# Designing a minibinder for a RelE/ParE family toxin

The target is a type II toxin-antitoxin system RelE/ParE family toxin from Aneurinibacillus aneurinilyticus. Its binding site spans an N-terminal strand, the helices that follow, and nearby loops and strands.

Target sequence: MPVAVQWDNKAIKDRDALISDKKLTEQQINDAAADVWNWANQQPYDPGRKPHKLKGKLEGYIGFHINGPYVFILLQESTTITIVRVGDYH

Starting 92-residue minibinder: QLFFDLLFEEVDGERAAFVDDRNGRKVKVEIDSSTYDEFRRLEQEYASLPSPKEANEEEAKSKREINRKLFSINFKLTDKAHKKLEKEEKKQ

In silico complex, binder last:
């Protein structure tokens, strides 16, 4: 059963702010979100996304590169994967 | 549903999608017939193409392009849902 991609409302606010501040383009965000689906469903994706389990305050979440320093923060569940935040997380 | 957690339905002759905001609220977003038809056509086209192991170069390129178009439509739907939630919160 395919894993569906979902956006948290906070992540929508994050992406809109980053687009408004010209840090990311809509296309960069959409291309990376499409690769979240590809990764979660064992389809080919850009290896530069470098999915990685996060530690510390973000333990239990996955980091997923978009462009430059910017990442999605993902929560993976059984039938969905949720983009919960978008930003520069070192 | 193949790509997104969406539920499409027809209400009073209009088509709508429900976008889940993760906070347990499902936001109804009206979509026009052309967007709905494009979304459904793209899903069907993607499903008709071979697995990654069997796809030739043109088929793999097509799958990638379709995937990106579907996520562009999803961006528009989530944007509408978010703006609708913001307007409702400001009225209260």
């Amino acid at each position: 059963m395919p894993v569906a991609v979902q956006w948290d409302n906070k992540a929508i606010k994050d992406r809109d702010a980053l687009i408004s501040d010209k840090k990311l383009t809509e296309q960069q965000i959409n291309d990376a979100a499409a690769d979240v689906w590809n990764w979660a469903n064992q389809q080919p994706y850009d290896p530069g996304r470098k999915p990685h389990k996060l530690k510390g305050k973000l333990e239990g979440y996955i980091g997923f590169h978009i462009n430059g320093p910017y990442v999605f923060i993902l929560l993976q569940e059984s039938t969905t994967i949720t983009i919960v935040r978008v930003g520069d997380y070192h | 549903q193949l790509f997104f957690d969406l539920l499409f339905e027809e209400v009073d002759g209009e088509r709508a999608a429900f976008v889940d905001d993760r906070n347990g609220r499902k936001v109804k977003v009206e979509i026009d017939s052309s967007t709905y038809d494009e979304f459904r056509r793209l899903e069907q086209e993607y499903a008709s193409l071979p697995s990654p192991k069997e796809a030739n170069e043109e088929e793999a390129k097509s799958k990638r392009e379709i995937n990106r178009k579907l996520f562009s439509i999803n961006f528009k739907l989530t944007d509408k849902a978010h703006k609708k939630l913001e307007k409702e919160e400001k009225k209260q």

All structures and binding effects here are predictions from computer-modelled interfaces, not measurements. Each candidate changes the best design so far and is compared with it.

## Candidate 1

What happens when the binder's second helix takes Arg64Tyr and Phe71Leu?

The candidate ranks far lower, with no reliable bound structure. Arg64 forms a salt bridge with target Asp35, which neutral tyrosine cannot keep. Phe71 lies against target Val5, Ala33, Ala34 and Trp37, and leucine would fit there differently. Either change could be responsible.

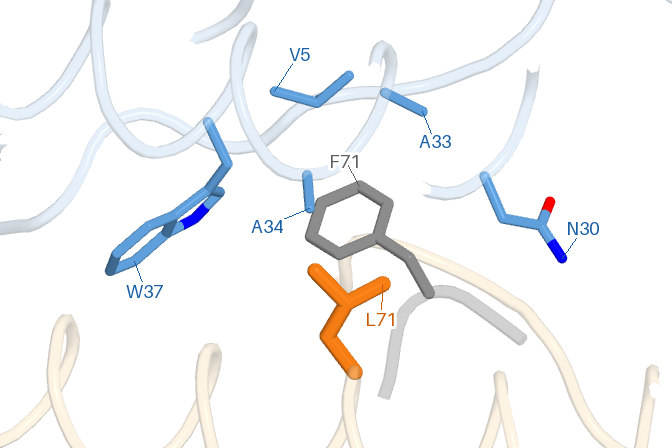
Phe71Leu near target Val5, Ala34 and Trp37, with the old side chain gray, the new one orange and target residues blue. Here and below, any dashes link polar atoms that lie close in one sampled model; the discussion ignores those that don't recur across predictions.

## Candidate 2

How do Leu2His, Arg22Met and Phe75Ile fare together?

They rank far lower, and no convincing complex forms in the model. In the starting binder, loop residue Leu2 touches target Pro2, and strand residue Arg22 meets target Asp8 and Thr82. Phe75, on the second helix, rests against target Arg15, Ile19, Glu26, Ile29 and Asn30. Branched isoleucine may cover that broad patch poorly.

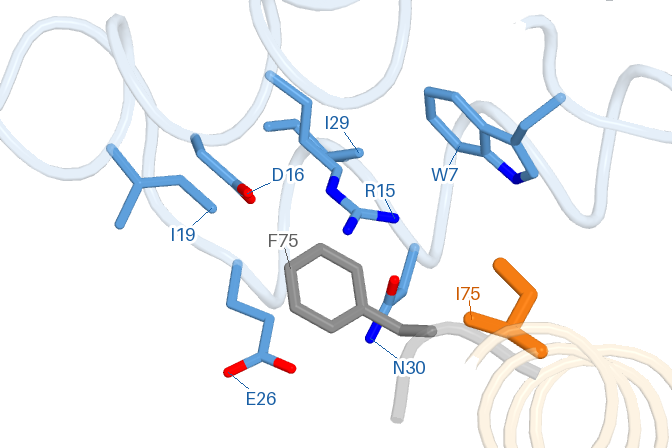
Phe75Ile beside target Arg15, Ile19 and Ile29.

## Candidate 3

What follows from Phe4Val and Arg22His?

This pair ranks lower. Binder position 4, in the N-terminal loop, only grazes target Ala4 and Val5 with either side chain. His22 keeps the contacts with target Asp8 and Thr82 and adds a hydrogen bond to Asp8. Mostly neutral histidine may complement that acid less well than arginine, though the contacts show no clear loss.

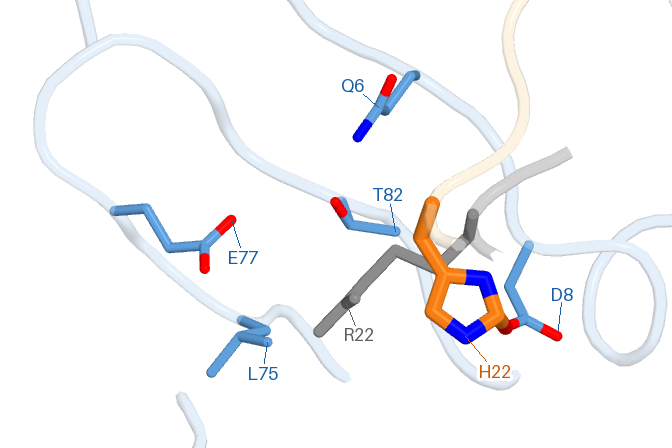
Arg22His with target Asp8 and Thr82.

## Candidate 4

What do Asn67Gln and Phe71Ile do on the second helix?

The design ranks far lower, its placement uncertain. Binder Asn67 touches target Ala34 and hydrogen-bonds to Asn38, and longer glutamine could misplace the amide. Isoleucine also reshapes the adjacent contact with target Trp37, so the effects cannot be separated.

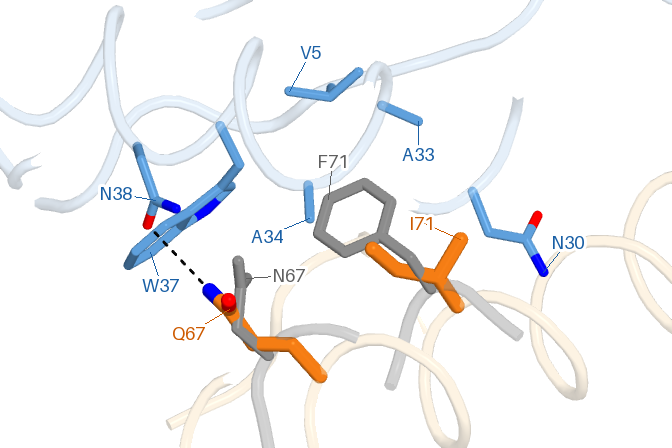
Phe71Ile and Asn67Gln near target Ala34, Trp37 and Asn38.

## Candidate 5

Where do Lys63Glu, Ser72Asn and Glu86Asp leave the design?

It ranks far lower and has no dependable pose. On the binder's second helix, Lys63 only brushes target Gln43, Ser72 target Glu26 and Asn30, and Glu86 target Lys13. Such light contacts do not explain the drop.

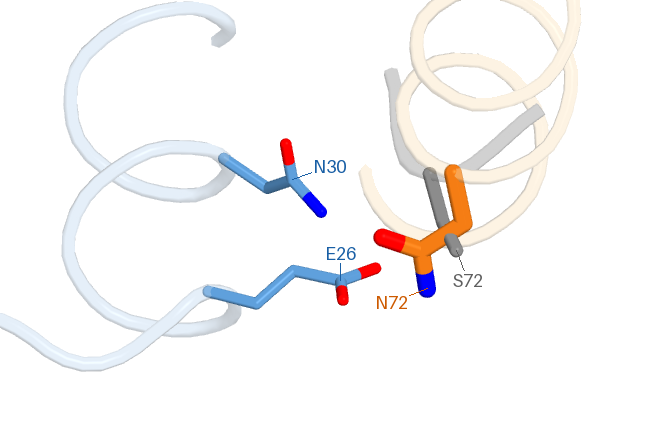
Ser72Asn near target Glu26 and Asn30, with the variant laid onto the earlier design's pose.

## Candidate 6

How does the binder respond to Leu2Met, Phe3Trp and Arg64Gln?

It ranks far lower, without a credible docking. Binder Phe3 pairs its backbone with target Val5 and leans on Trp37, to which Leu2 makes a backbone hydrogen bond. Bulkier tryptophan might crowd this arrangement, while glutamine gives up Arg64's charge pairing with target Asp35.

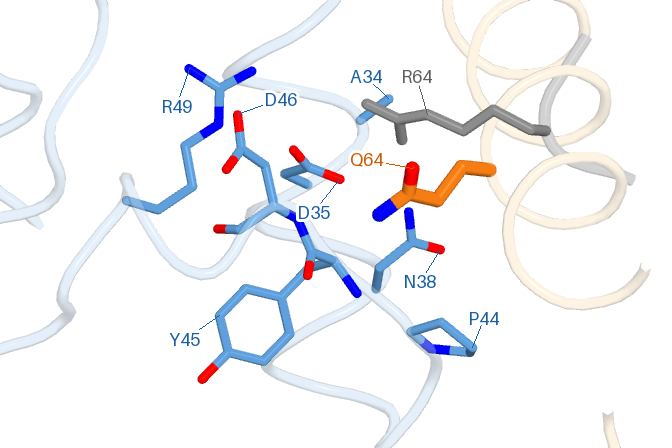
Arg64Gln near target Asp35 and Asn38.

## Candidate 7

What is the effect of Tyr46Asn with His82Phe?

The pair ranks far lower, and the model cannot place it confidently. Tyr46, on the binder's first helix, contacts target Trp37, and asparagine offers much less surface. His82, on the second, touches target Ile12 and Lys13 and hydrogen-bonds to Asn9, a bond phenylalanine's ring cannot make.

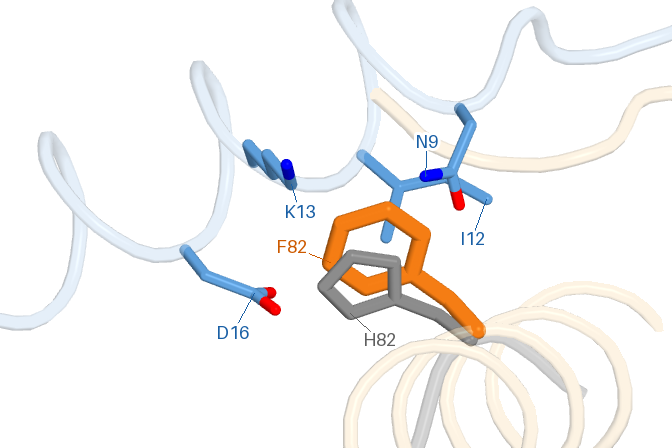
His82Phe near target Asn9, Ile12 and Lys13, with the variant laid onto the earlier design's pose.

## Candidate 8

How do Phe3Leu and Phe75Tyr compare?

They rank far lower, with the bound arrangement unresolved. Leucine removes the ring facing target Trp37. Tyrosine adds a hydroxyl in the patch containing target Ile19 and Ile29, where it may lack room or a partner.

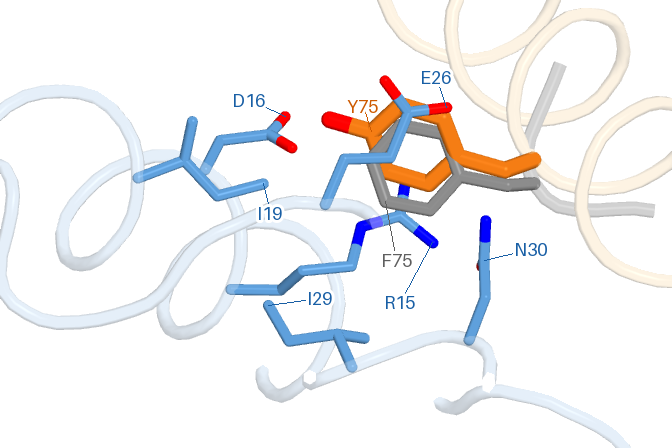
Phe75Tyr among target Arg15, Ile19, Glu26 and Ile29.

## Candidate 9

What comes of Asp5Ala in the N-terminal loop and Asp21Leu in the second strand?

This candidate ranks higher and becomes the best design so far. Binder Asp5 only skimmed the target, whereas Ala5 pairs backbones with target Val5 and touches Gln6. Asp21 had no lasting contact, whereas Leu21 forms a backbone hydrogen bond with target Asn9. Binder Asp20 also gains hydrogen bonds to target Gln6, and Arg22 now rests against it.

Burying a carboxylate is costly, so removing these charges plausibly lets the backbones approach. Neither change is tested alone, and both carry forward.

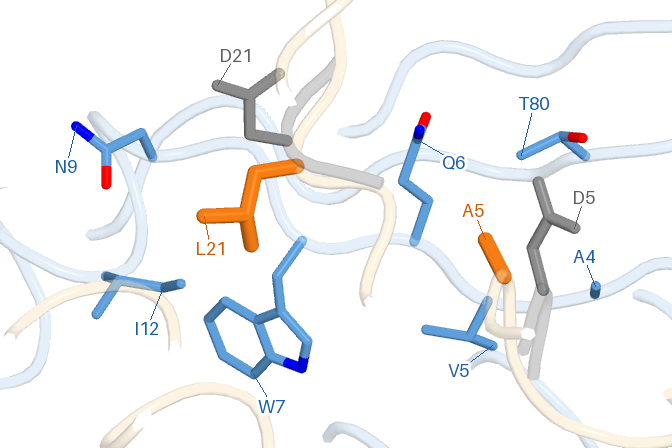
Asp5Ala and Asp21Leu beside target Val5, Gln6 and Asn9.

## Candidate 10

What do Phe4Tyr, Ser72Arg and Phe75Tyr bring?

The result ranks far lower, with no trustworthy pose. Binder Phe4 and Ser72 touch the target only lightly, while Phe75 is extensively packed. Its added hydroxyl is again a suspect, though a long arginine near target Glu26 and Asn30 could also interfere.

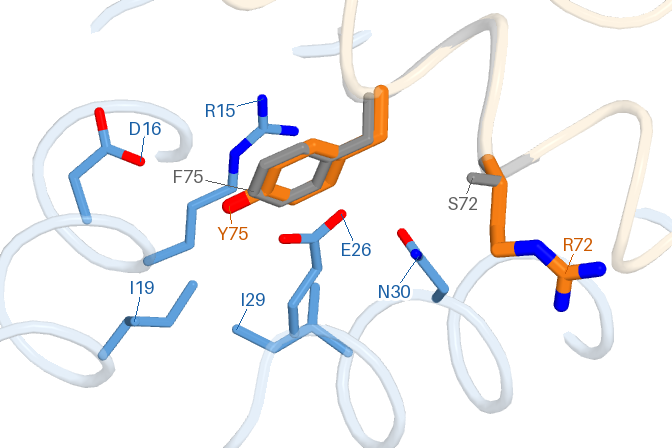
Phe75Tyr and Ser72Arg near target Ile19, Glu26 and Asn30.

## Candidate 11

How do Asn74Gly and Glu86Arg affect the design?

It ranks lower. These second-helix positions lose their faint contacts with target Trp7 and Lys13, respectively. Binder Arg22 also leaves target Gln6, and Leu85 leaves Asn9. Glycine may loosen the helix, and arginine could repel Lys13.

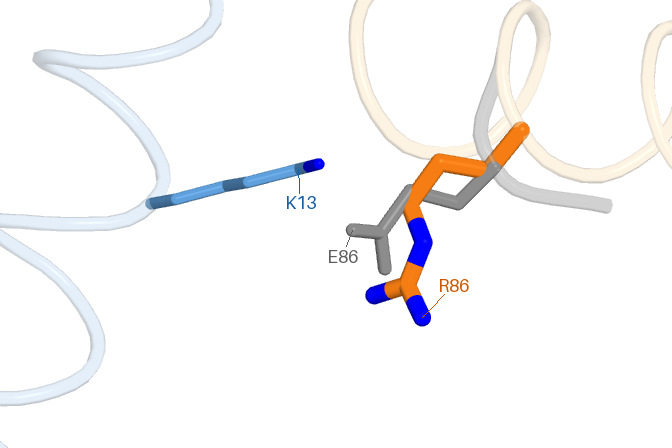
Glu86Arg near target Lys13.

## Candidate 12

What happens with Asp20Gln and Leu21Thr in the second strand?

Together they rank far lower. Binder position 20 loses its hydrogen bonds to target Gln6, and position 21 its backbone bond to Asn9, leaving only glancing contacts. Even binder Phe75 loses target Ile29, suggesting a shift that spreads beyond the strand.

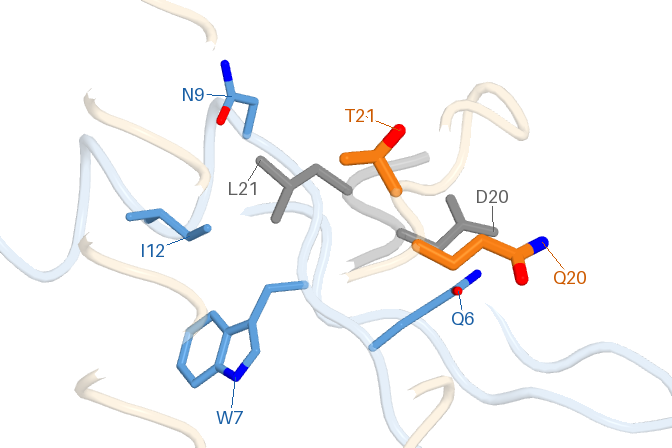
Leu21Thr and Asp20Gln near target Gln6, Trp7 and Asn9.

## Candidate 13

Where does Phe3Tyr with Glu86Asn place?

It ranks far lower. Binder Tyr3 keeps the backbone pairing with target Val5 and the contact with Trp37. Asn86 loses a marginal contact with target Lys13, and Arg22 loses Gln6, but binder Asn67 and Asn74 gain hydrogen bonds. The contacts do not account for so large a fall.

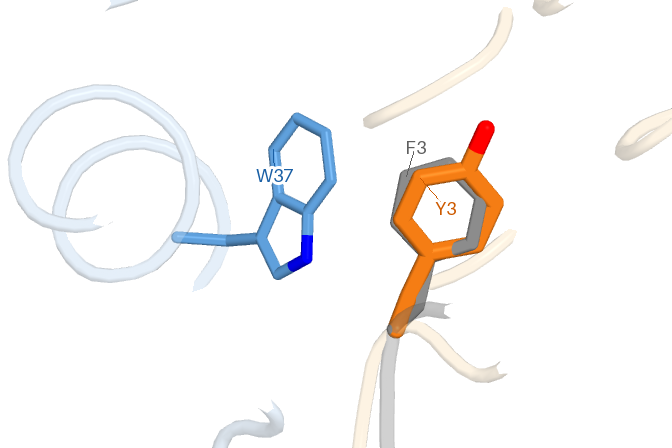
Phe3Tyr beside target Trp37.

## Candidate 14

How does the N-terminal loop take Leu2Ile and Ala5Arg?

The candidate ranks lower. Binder Ile2 trades contacts with target Pro2 and Trp37 for a backbone bond to Asn9. Arg5 touches target Ala4 and Gln6 but no longer pairs with Val5, and binder Asp20 loses a hydrogen bond to Gln6. The loop appears to have moved, perhaps to accommodate arginine's bulk.

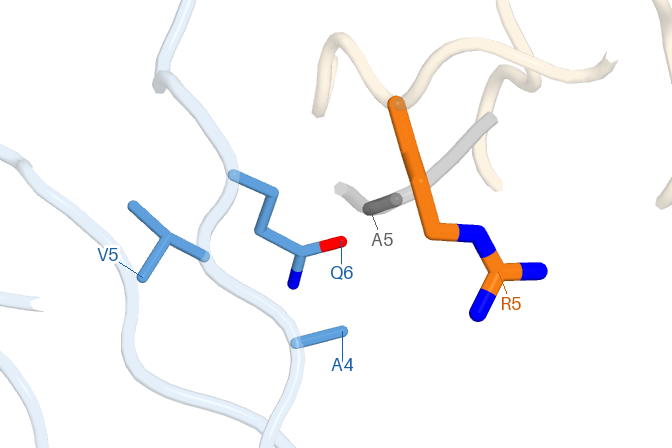
Ala5Arg beside target Ala4, Val5 and Gln6.

## Candidate 15

What results from Arg68Met, Phe71Ile and Phe75Leu?

The trio ranks far lower, and no pose is convincing. Methionine cannot keep binder Arg68's salt bridge with target Asp31, and the other changes remove rings along the same helix face. No single cause stands out.

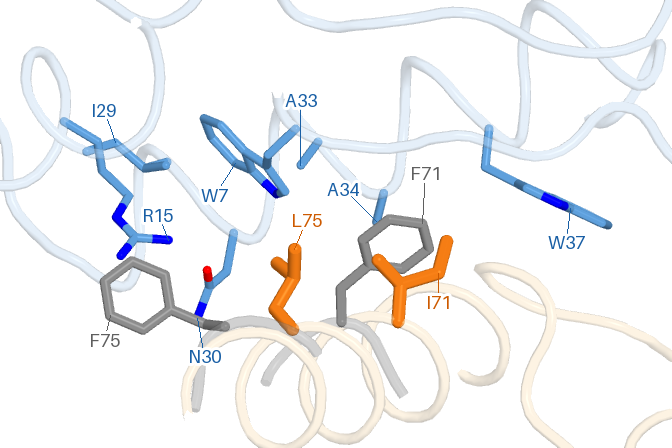
Phe75Leu and Phe71Ile near target Arg15, Ile29, Ala34 and Trp37.

## Candidate 16

How do Phe3Leu, Arg22Ser and Glu86Asp perform?

They rank far lower. Binder Leu3 still touches target Trp37 but loses its backbone pairing with Val5. Ser22 still touches target Asp8 but cannot keep arginine's salt bridge to it, and binder Asp20 loses its bonds to Gln6. Asp86 remains marginal, so weakened contacts along the target's strand seem the likelier cause.

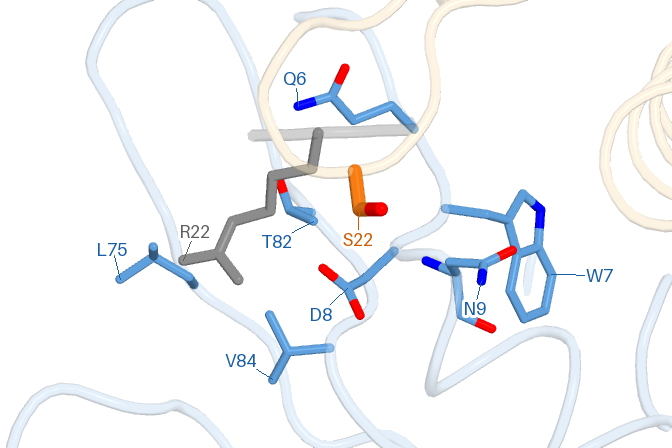
Arg22Ser near target Gln6 and Asp8.

## Candidate 17

What do Phe39Tyr, Pro52Val and Phe71Ala do together?

They rank higher, giving a new best design so far, and all carry forward. Binder position 39, on the first helix, stays clear of the target. Loop residue Val52 keeps target Pro44 but loses Gln43. Ala71 gives up the patch around target Trp37 and touches Asn30. Elsewhere, binder Phe4 gains target Val5, Arg22 trades Gln6 for Val84, and Asn67 bonds to Ala34's backbone.

A ring at 71 is therefore dispensable in this setting. Alanine may let the helix settle in a way leucine and isoleucine do not, but no variant isolates it.

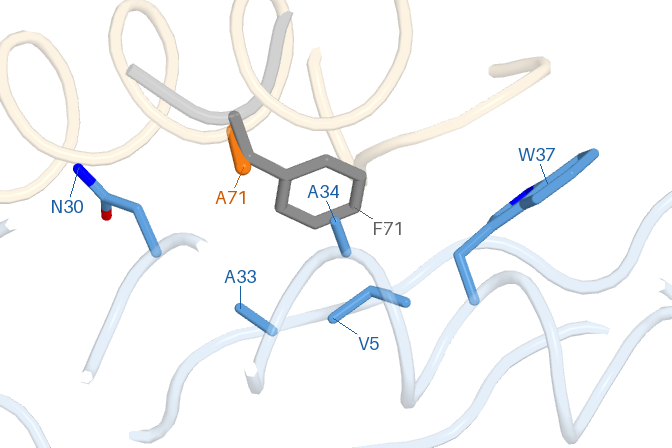
Phe71Ala near target Asn30, Ala34 and Trp37.

## Candidate 18

What follows from Val52Met, Phe75Met and Leu85Tyr?

This design ranks far lower. Binder Met52 still touches target Pro44, while Tyr85 loses a slight contact with Asn9. Met75 leaves the patch around target Ile19 for Val5, Ala33 and Trp37, and binder Phe3 and Ala5 lose their backbone pairing with Val5. The binder appears to have shifted substantially, perhaps for want of Phe75's anchoring ring.

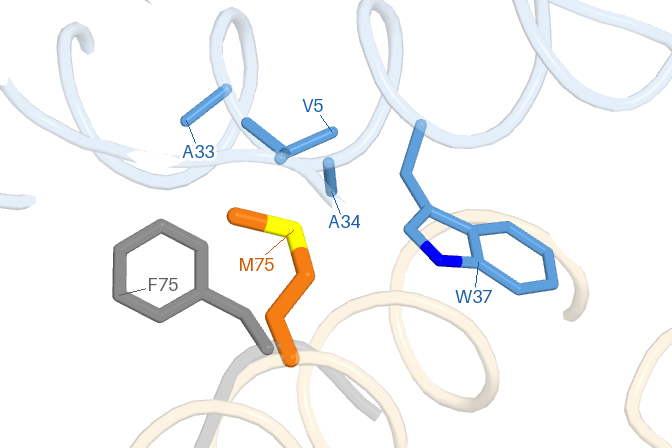
Phe75Met near target Val5, Ala33 and Trp37, with the old binder laid onto the new pose.

## What this target wants

Candidate 17 is the best overall, carrying Asp5Ala, Asp21Leu, Phe39Tyr, Pro52Val and Phe71Ala. It ranks far higher than the start, with a confidently predicted interface.

Final sequence: QLFFALLFEEVDGERAAFVDLRNGRKVKVEIDSSTYDEYRRLEQEYASLPSVKEANEEEAKSKREINRKLASINFKLTDKAHKKLEKEEKKQ

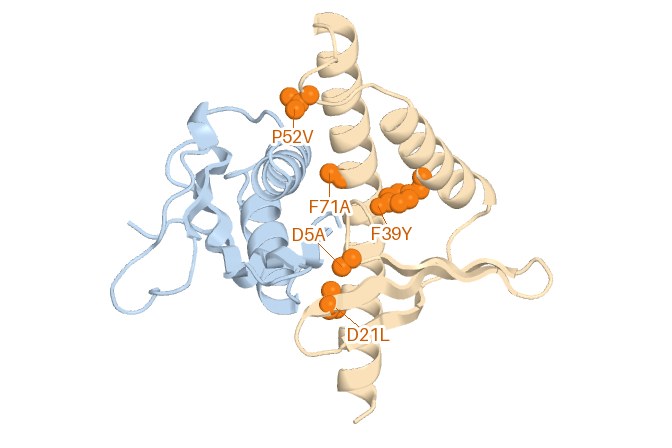
The final complex, with the target pale blue, the binder pale orange and side chains that differ from the start as orange spheres.

Along the target's N-terminal strand, the predictions favor backbone pairing: binder Phe3 and a small Ala5 with target Val5, and Asp20 and an uncharged Leu21 with target Gln6. They also favor a long, positive Arg22 beside target Asp8.

Against the target's helices, the favored binder has aromatic Phe3 and Tyr46 on Trp37, Phe75 on the Ile19 and Ile29 patch, and a small residue at 71. Its polar partners are Asn67 for target Asn38, Arg68 for Asp31, Thr78 for Arg15 and His82 for Asn9.

The predictions argue against keeping aspartates at both binder positions 5 and 21, disturbing the backbone pairing, or replacing Phe3, Arg22 or Phe75, even with similar residues. Because every candidate combines changes, these preferences remain inferences.